# Fitting a small helical binder to a cupin

How does a helical protein grip a site made mostly of strands and loops? The target, a cupin from the Terrabacteria group, presents a strand edge in need of hydrogen bonds, a set of aromatic rings, and a pocket where greasy side chains sit among histidines and charged groups. All structures and binding outcomes here are computed predictions, with no experiment behind them.

The target sequence: MSEPRLTRRGDSTELSERALRAALSSEGLAPYAWGNPPGDAYPPHRHAFSKILVCVAGSIRIDLVDIGTSIDLAPGDRLDLPAGILHVASVGAEGVTCLEAHRNH

The starting minibinder, 65 residues long: SDFAQARAEGAAIADRERARGRRSGETISPRAVVELIRRLLSDVLGRLPPSQIKRALDEAYTQFL

Co-folded model of the target and the binder:
Amino acid sequence: MSEPRLTRRGDSTELSERALRAALSSEGLAPYAWGNPPGDAYPPHRHAFSKILVCVAGSIRIDLVDIGTSIDLAPGDRLDLPAGILHVASVGAEGVTCLEAHRNH
Amino acid sequence: SDFAQARAEGAAIADRERARGRRSGETISPRAVVELIRRLLSDVLGRLPPSQIKRALDEAYTQFL
């Protein structure tokens, strides 16, 4: 089974949605942006597709239930989430805006 | 089945909204997409028991997360 891959943002100038979108597009991905307010709770779920998730603003926590690991995404952080990985998403106190792209879609 | 139809059509609506977001650069609200699904599929959803309505809409919502 493929493992989730976390890539932390290194030091750089302040990030923009445009720059993060361009980086994903340069990989041949087709990103779209979505946003959620704070306090949303979602039951454990899994997807039939692999996705790349990049935090643009705010924060989101991904609990990888079967693996037993929690990942907090801050602006610029990226998670490559393989299909079939059971997870719970929790939006941070400031809400979240993410860029997302699918690999098997 | 009506349940299978609701899931398939809901997924198609969500895909069209993602495609619109890709083209426009506009930030998509998953909650707004679910409300759109509820409005556009009111006939087929209205033929389902409440638990299947919830399951279909939750599925569409969580595909964003």

Arg18 and Arg22, on the binder's first helix, lie against target Tyr32. In the following loop, binder Ile28 pairs its backbone with target Ala33 and Gly35, while the binder's terminal Leu65 enters the pocket. Each trial modifies the best design so far, called the parent sequence, and is compared with it.

## Trial 1: arginine 18 to glutamate

If arginine 18 to glutamate is engineered into this binder, the target is predicted to find it a far looser partner. Binder Arg18 rests on target Tyr32, whereas the variant cannot be placed reliably. A short, acidic side chain is probably a poor neighbour for that ring. The parent sequence stays.

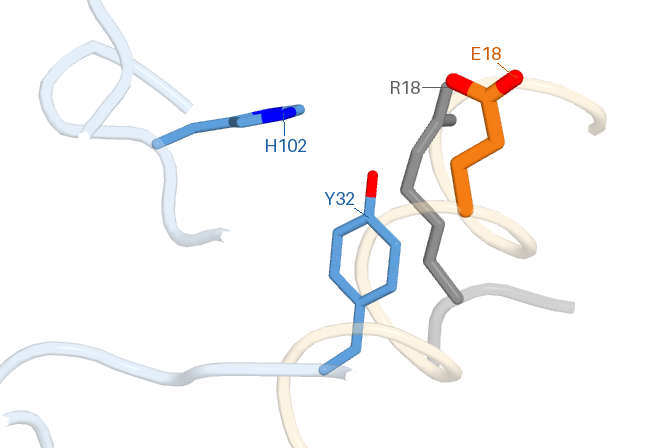
Arginine 18 to glutamate, overlaid on the parent pose, with the old side chain gray, the new one orange, and target Tyr32 and His102 blue. These views use one predicted model apiece and draw its polar contacts as dashes; the discussion ignores those that don't recur across predictions.

## Trial 2: proline 30 to lysine

Proline 30 to lysine is a predicted loss for binding. Binder Pro30, early in the second helix, touches target Trp34 and Asn36. Lysine adds backbone hydrogen bonds and a salt bridge to target Glu100, but also approaches target Lys51. Repulsion between the lysines, or the loss of proline's rigidity, may outweigh those gains. The mutation is dropped.

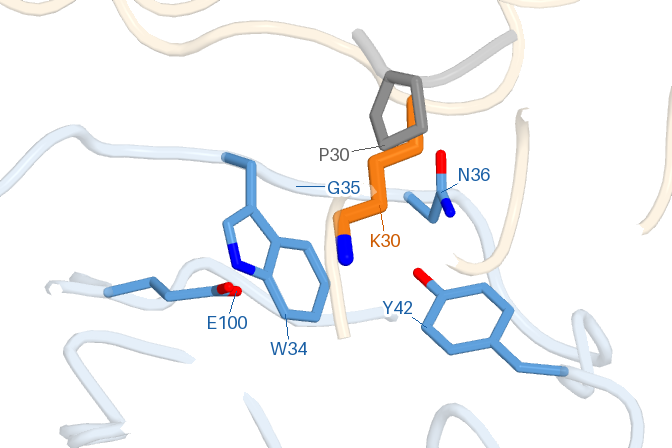
Proline 30 to lysine, with target Trp34, Gly35, Asn36 and Glu100.

## Trial 3: arginine 22 to methionine, arginine 31 to lysine

Should arginine 22 to methionine and arginine 31 to lysine be adopted, the target is expected to be held about equally tightly. Binder Met22 lets go of target Ala30 but still covers Tyr32. Binder Lys31 preserves the salt bridge to target Asp40 and reaches Pro37. Neither is carried forward.

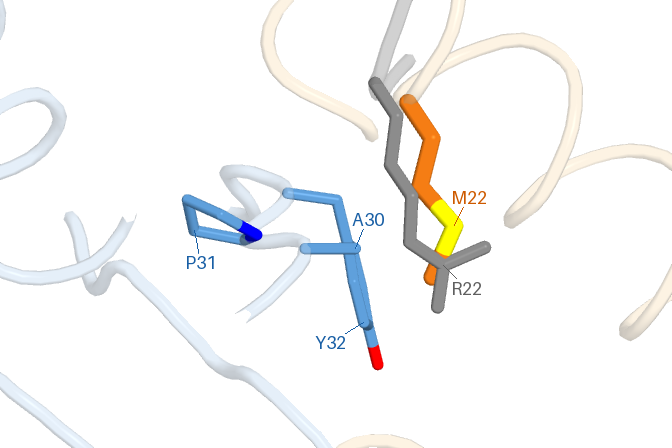
Arginine 22 to methionine, with target Ala30, Pro31 and Tyr32.

## Trial 4: arginine 22 to glutamate

The computed outcome of arginine 22 to glutamate is a greatly destabilized complex. Binder Arg22 hydrogen-bonds to the backbone of target Ala30 and leans on Tyr32; with glutamate, no dependable arrangement emerges. As at binder position 18, negative charge seems unwelcome near this ring, and arginine stays.

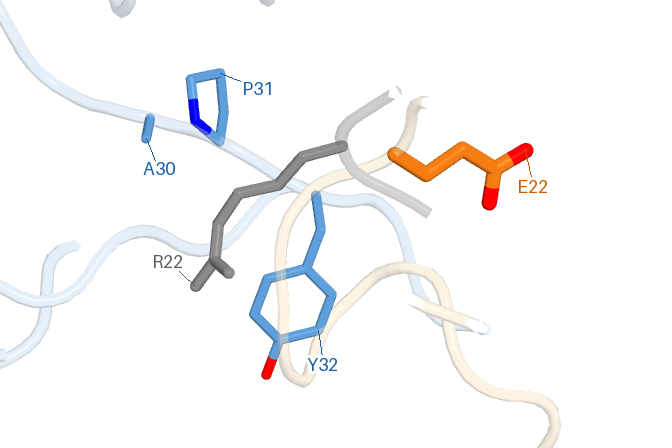
Arginine 22 to glutamate, overlaid on the parent pose, with target Ala30, Pro31 and Tyr32.

## Trial 5: alanine 12 to aspartate

If we introduce alanine 12 to aspartate, we see much tighter predicted binding. Neither residue at this first-helix position makes lasting contact with the target. Elsewhere, the backbone of binder Gly25 gains a hydrogen bond to target Arg21, and binder Tyr61 trades its bond with target Asp40 for one to the Ala41 backbone, also reaching Pro43. The effect appears indirect, and its cause is unclear. Asp12 joins the parent sequence.

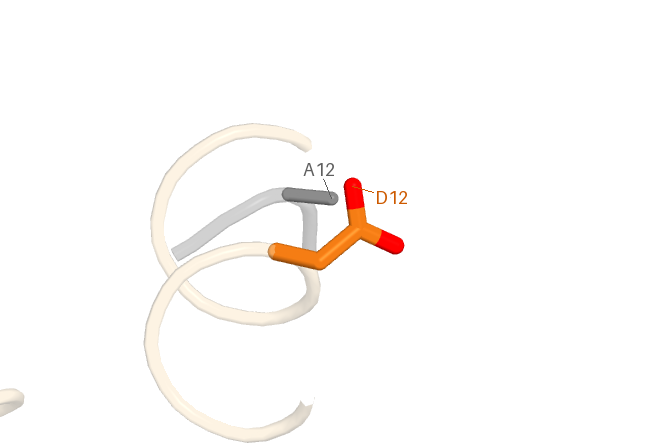
Alanine 12 to aspartate, with no target residue near enough to draw.

## Trial 6: alanine 14 to valine, glutamine 63 to methionine

The variant combining alanine 14 to valine and glutamine 63 to methionine is predicted to be affinity-enhancing. Before and after, binder position 14 has no persistent target contact, and position 63, on the third helix, only grazes the site. Binder Arg18 gains a hydrogen bond to target Tyr32, but neither mutation can be credited alone. Both are kept.

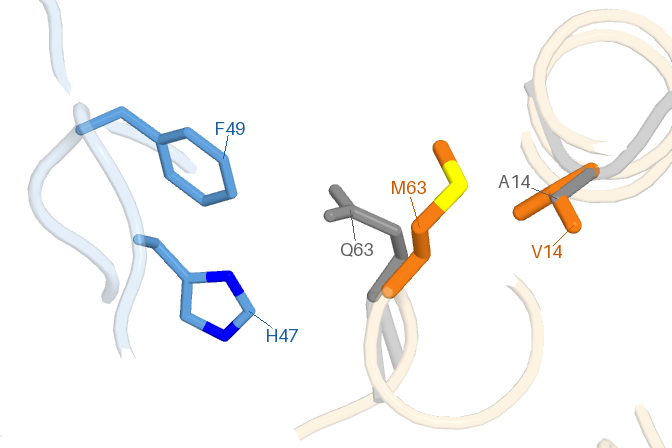
Glutamine 63 to methionine and alanine 14 to valine, with target His47 and Phe49.

## Trial 7: phenylalanine 64 to lysine

With phenylalanine 64 to lysine built in, the target is expected to find the binder a much looser partner. Phe64, in the binder's tail, nestles against target Tyr32 and Trp34. The lysine variant has no trustworthy placement, plausibly because a flexible, charged chain cannot replace ring-to-ring packing. Phenylalanine remains.

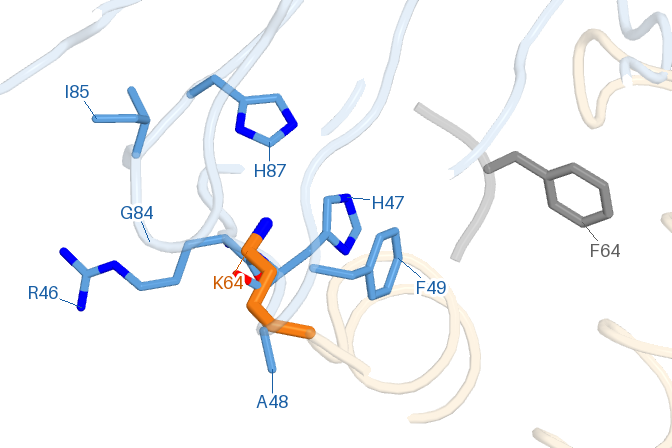
Phenylalanine 64 to lysine, overlaid on the parent pose, with target residues including His47, Phe49 and His87.

## Trial 8: leucine 65 to tyrosine

Leucine 65 to tyrosine is a large loss for modelled binding. Binder Leu65 fits among target Trp34, Tyr42, Leu53 and Ala89. Tyrosine exchanges target Tyr42 and Leu53 for Ile60 and Val91 and hydrogen-bonds to Asn36, while binder Arg31 loses its salt bridge. The larger ring may displace the surrounding interface, and leucine is retained.

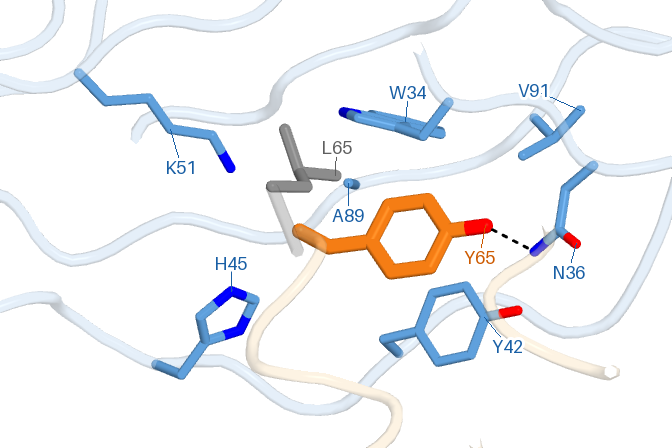
Leucine 65 to tyrosine, with target Trp34, Asn36, Tyr42, Ala89 and Val91.

## Trial 9: arginine 31 to tyrosine, threonine 62 to glutamate

Should arginine 31 to tyrosine and threonine 62 to glutamate be adopted, the target is predicted to be held far more weakly. Binder Tyr31 touches target Pro37 but forfeits the salt bridge to Asp40. Binder Glu62 reaches target Tyr42 but loses threonine's contact with Pro43 and backbone hydrogen bond to His45. Either could be responsible, and both are discarded.

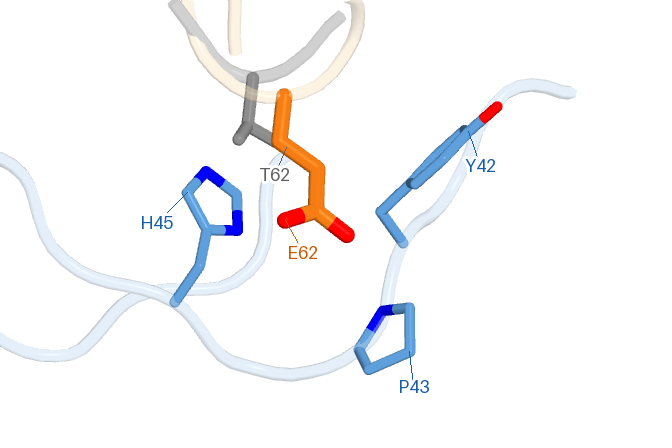
Threonine 62 to glutamate, with target Tyr42, Pro43 and His45.

## Trial 10: arginine 18 to isoleucine

Arginine 18 to isoleucine stabilizes the modelled complex. Isoleucine gives up arginine's hydrogen bond to target Tyr32 yet still lies against the ring, and binder Leu65 now reaches target Ile62. This suggests that nonpolar cover serves the ring better than a charged hydrogen-bond donor does. Ile18 enters the parent sequence.

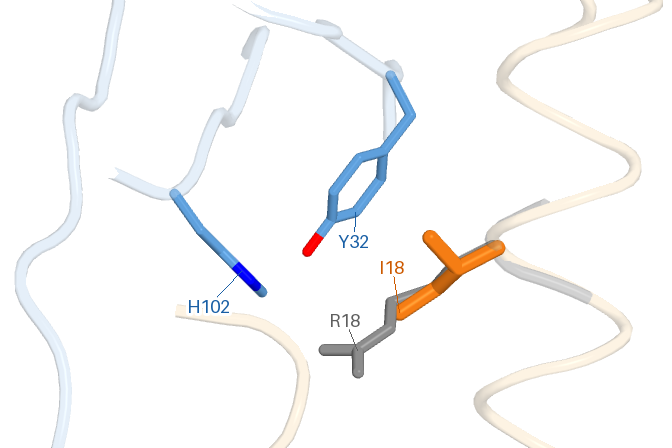
Arginine 18 to isoleucine, with target Tyr32 and His102.

## Trial 11: proline 30 to tyrosine, tyrosine 61 to isoleucine

If we introduce proline 30 to tyrosine with tyrosine 61 to isoleucine, we see far looser computed binding. Binder Tyr30 spreads beyond target Trp34 to Asn36, Asp40 and Tyr42. Binder Ile61 keeps only target Tyr42, and binder Phe64 leaves target Tyr32 and Trp34. The added contacts apparently cannot repay the disruption at the tail, although the two effects cannot be separated. Neither mutation is kept.

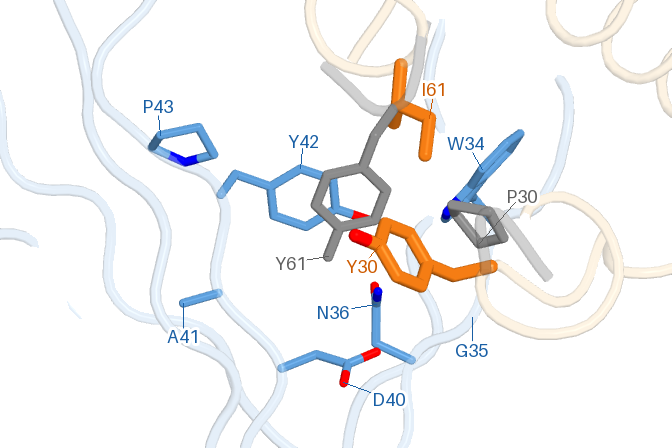
Proline 30 to tyrosine and tyrosine 61 to isoleucine, with target Trp34, Asn36, Asp40 and Tyr42.

## Trial 12: serine 29 to valine

The serine 29 to valine variant is predicted to be strongly affinity-lowering. Binder Ser29 merely brushes target Gly35, so its contacts do not explain why the variant finds no convincing placement. Serine just before a helix often caps it with a hydrogen bond, which valine cannot do, so the cause may lie in the binder's own shape. Serine stays.

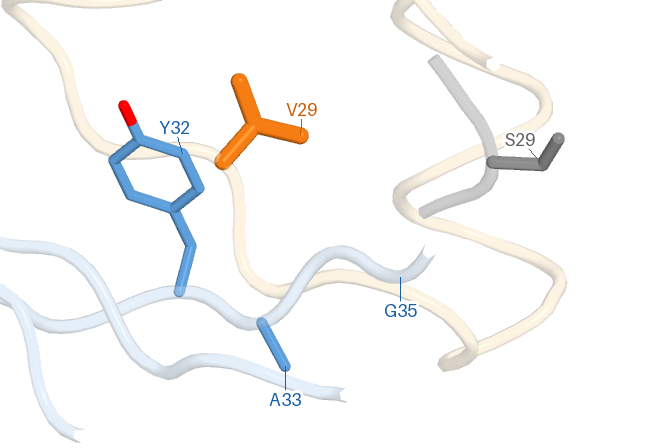
Serine 29 to valine, overlaid on the parent pose, with target Tyr32, Ala33 and Gly35.

## Trial 13: tyrosine 61 to methionine

If tyrosine 61 to methionine is engineered in, the target is expected to find the binder a looser partner. Binder Tyr61 lies along target Ala41, Tyr42 and Pro43, hydrogen-bonding to Asn36 and the Ala41 backbone. Methionine retains only target Tyr42, and binder Leu65 slips from target Ile62. A flexible chain may brace this region less well than a ring. The mutation is set aside.

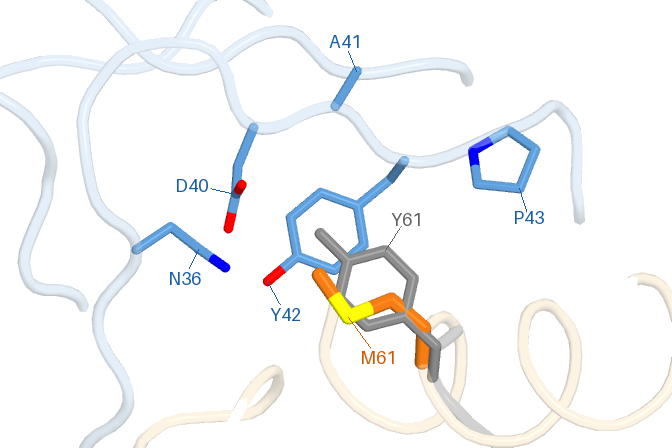
Tyrosine 61 to methionine, with target Asn36, Ala41, Tyr42 and Pro43.

## Trial 14: tyrosine 61 to phenylalanine

Tyrosine 61 to phenylalanine is roughly binding-neutral in the prediction. Like methionine, binder Phe61 touches only target Tyr42 and lacks tyrosine's hydrogen bonds, but binder Leu65 keeps its contacts. The comparison suggests that the ring matters more than the hydroxyl. The parent sequence keeps tyrosine.

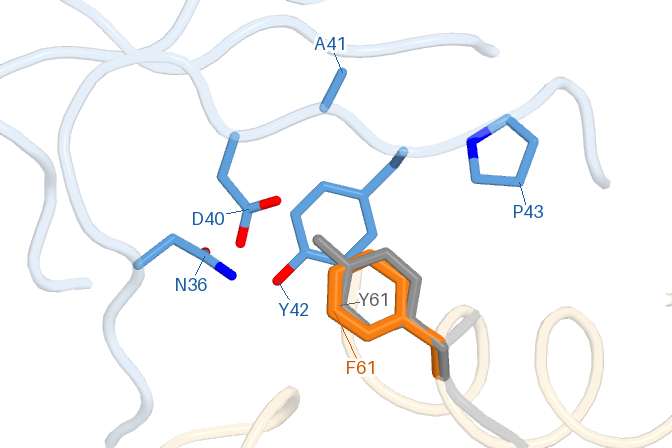
Tyrosine 61 to phenylalanine, with target Asn36, Ala41, Tyr42 and Pro43.

## Trial 15: arginine 22 to valine

Should arginine 22 to valine be adopted, the predicted grip on the target stays about the same. Binder Val22 loses the hydrogen bond to the target Ala30 backbone but still sits against Ala30 and Tyr32. Both the bond and the positive charge appear dispensable. Valine is not carried forward.

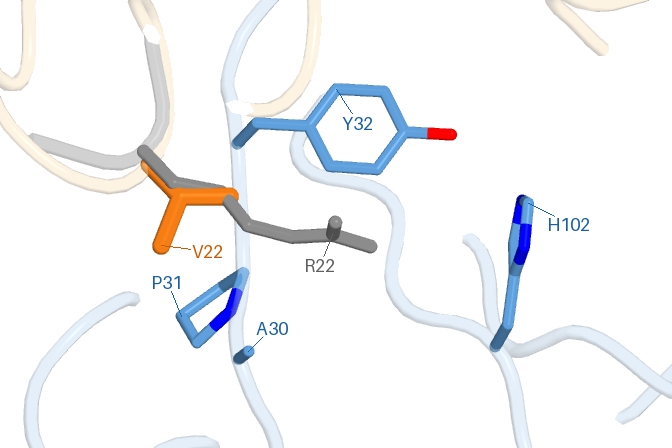
Arginine 22 to valine, with target Ala30, Pro31, Tyr32 and His102.

## Trial 16: arginine 22 to glutamine

Arginine 22 to glutamine leaves the computed stability of the complex essentially unchanged. The neutral amide reproduces arginine's hydrogen bond to the target Ala30 backbone, and contact with target Ala30 and Tyr32 persists. With no clear gain, arginine remains.

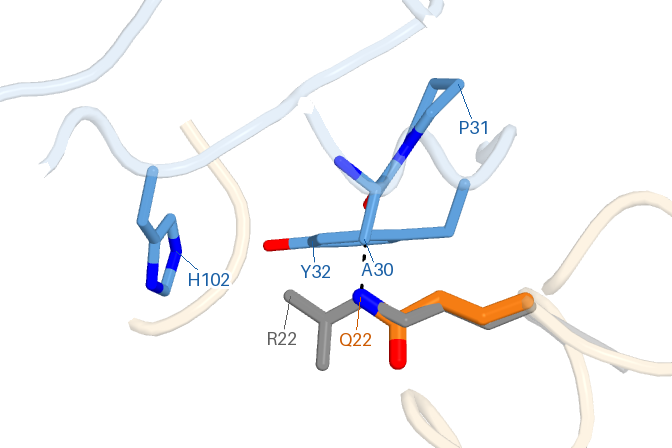
Arginine 22 to glutamine, with target Ala30, Pro31, Tyr32 and His102.

## Trial 17: arginine 22 to histidine, leucine 65 to tyrosine

If we introduce arginine 22 to histidine with leucine 65 to tyrosine, we see much looser predicted binding. Binder His22 leaves target Tyr32 and hydrogen-bonds to the Pro31 backbone instead of Ala30. Binder Tyr65 again reaches target Ile60 and Val91, while binder Tyr61 loses its bond to target Ala41. Given trial 8, tyrosine is the likelier cause. Both mutations are dropped.

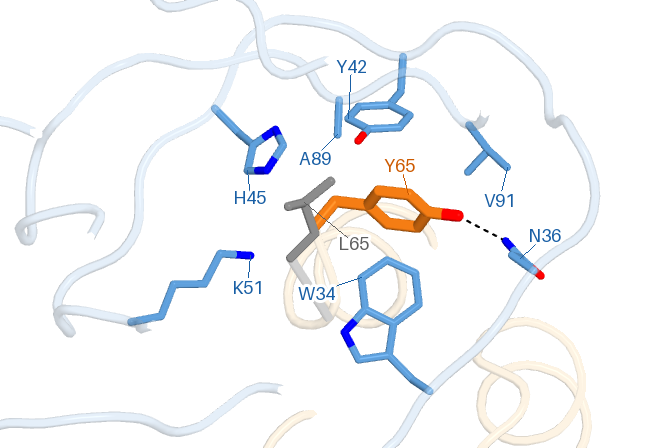
Leucine 65 to tyrosine, with target Trp34, Asn36, Tyr42, Ala89 and Val91.

## Trial 18: tyrosine 61 to methionine, leucine 65 to glutamine

The variant with tyrosine 61 to methionine and leucine 65 to glutamine is modelled as strongly affinity-lowering. Binder Met61 again touches only target Tyr42, and of leucine's packing partners, binder Gln65 retains just target Ala89. The loss exceeds that of methionine alone, suggesting that a polar amide suits the greasy pocket lining poorly. The parent sequence stands.

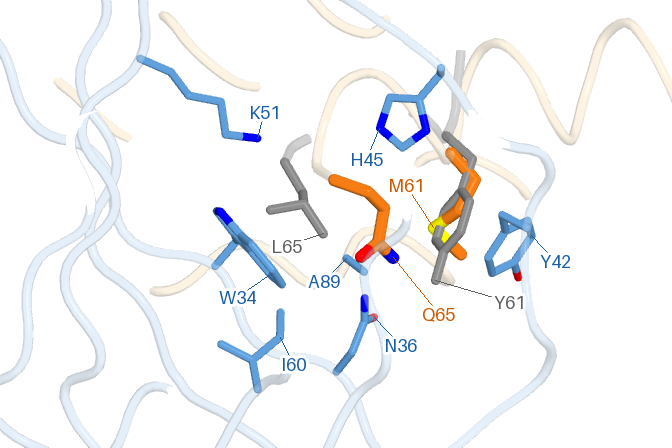
Leucine 65 to glutamine and tyrosine 61 to methionine, with target Trp34, Tyr42, His45, Lys51 and Ala89.

## Trial 19: arginine 31 to histidine, phenylalanine 64 to leucine

With arginine 31 to histidine and phenylalanine 64 to leucine built in, the target is predicted to find the binder a far looser partner. Binder His31 replaces the salt bridge to target Asp40 with a hydrogen bond. Binder Leu64 bonds through its backbone to target Trp34 but no longer packs against that ring or Tyr32. Either change could contribute, and neither is kept.

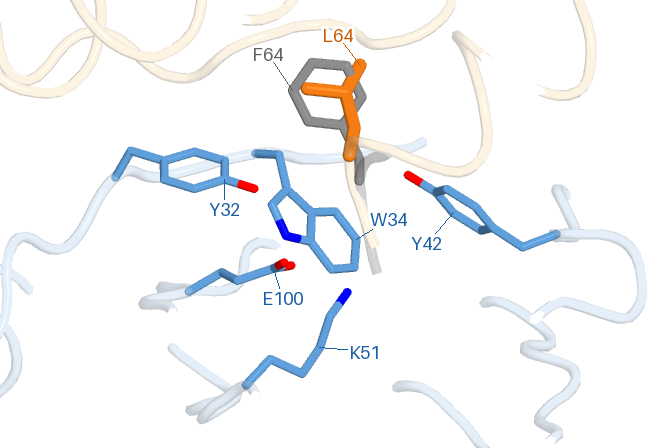
Phenylalanine 64 to leucine, with target Tyr32, Trp34, Tyr42, Lys51 and Glu100.

## What this target wants from a binder

The best design comes from trial 10 and is predicted to bind far better than the start, in a confidently modelled complex. It carries alanine 12 to aspartate, alanine 14 to valine, arginine 18 to isoleucine and glutamine 63 to methionine.

Its sequence: SDFAQARAEGADIVDREIARGRRSGETISPRAVVELIRRLLSDVLGRLPPSQIKRALDEAYTMFL

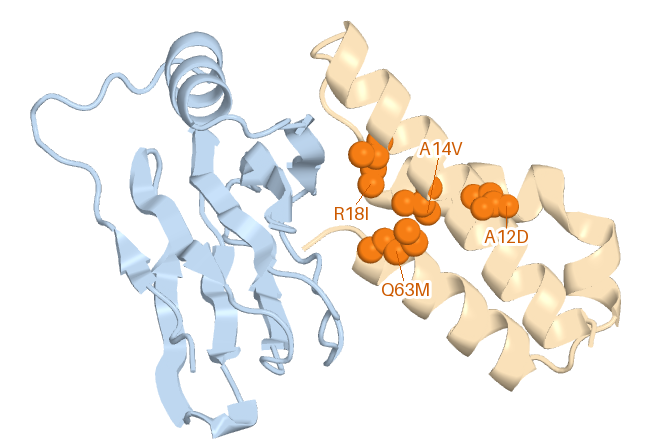
The final complex, with the target pale blue, the binder pale orange and side chains that differ from the start as orange spheres.

The predictions favor a binder anchored by its hydrophobic tail. Leucine at binder position 65 fits the pocket lined by target Trp34, Tyr42, Leu53, Ile62 and Ala89, while its backbone meets the polar groups. Phenylalanine at binder position 64 covers target Tyr32 and Trp34, and position 61 prefers an aromatic ring, with or without a hydroxyl, against target Tyr42.

Along the target's strand edge, they favor keeping the backbone pairing of binder Ile28, followed by Ser29 and Pro30. A positive residue at binder position 31 appears to suit target Asp40, though that position is never changed alone. Beside target Tyr32, binder position 18 does best with nonpolar isoleucine, while position 22 accepts arginine, valine or glutamine. Binder Asp12 and the pair Val14 and Met63 also help, for reasons their contacts leave open.

The predictions disfavor glutamate at binder positions 18 and 22, valine at 29, lysine at 30 or 64, and a bulkier or polar side chain at 65, even where the replacement makes new contacts of its own.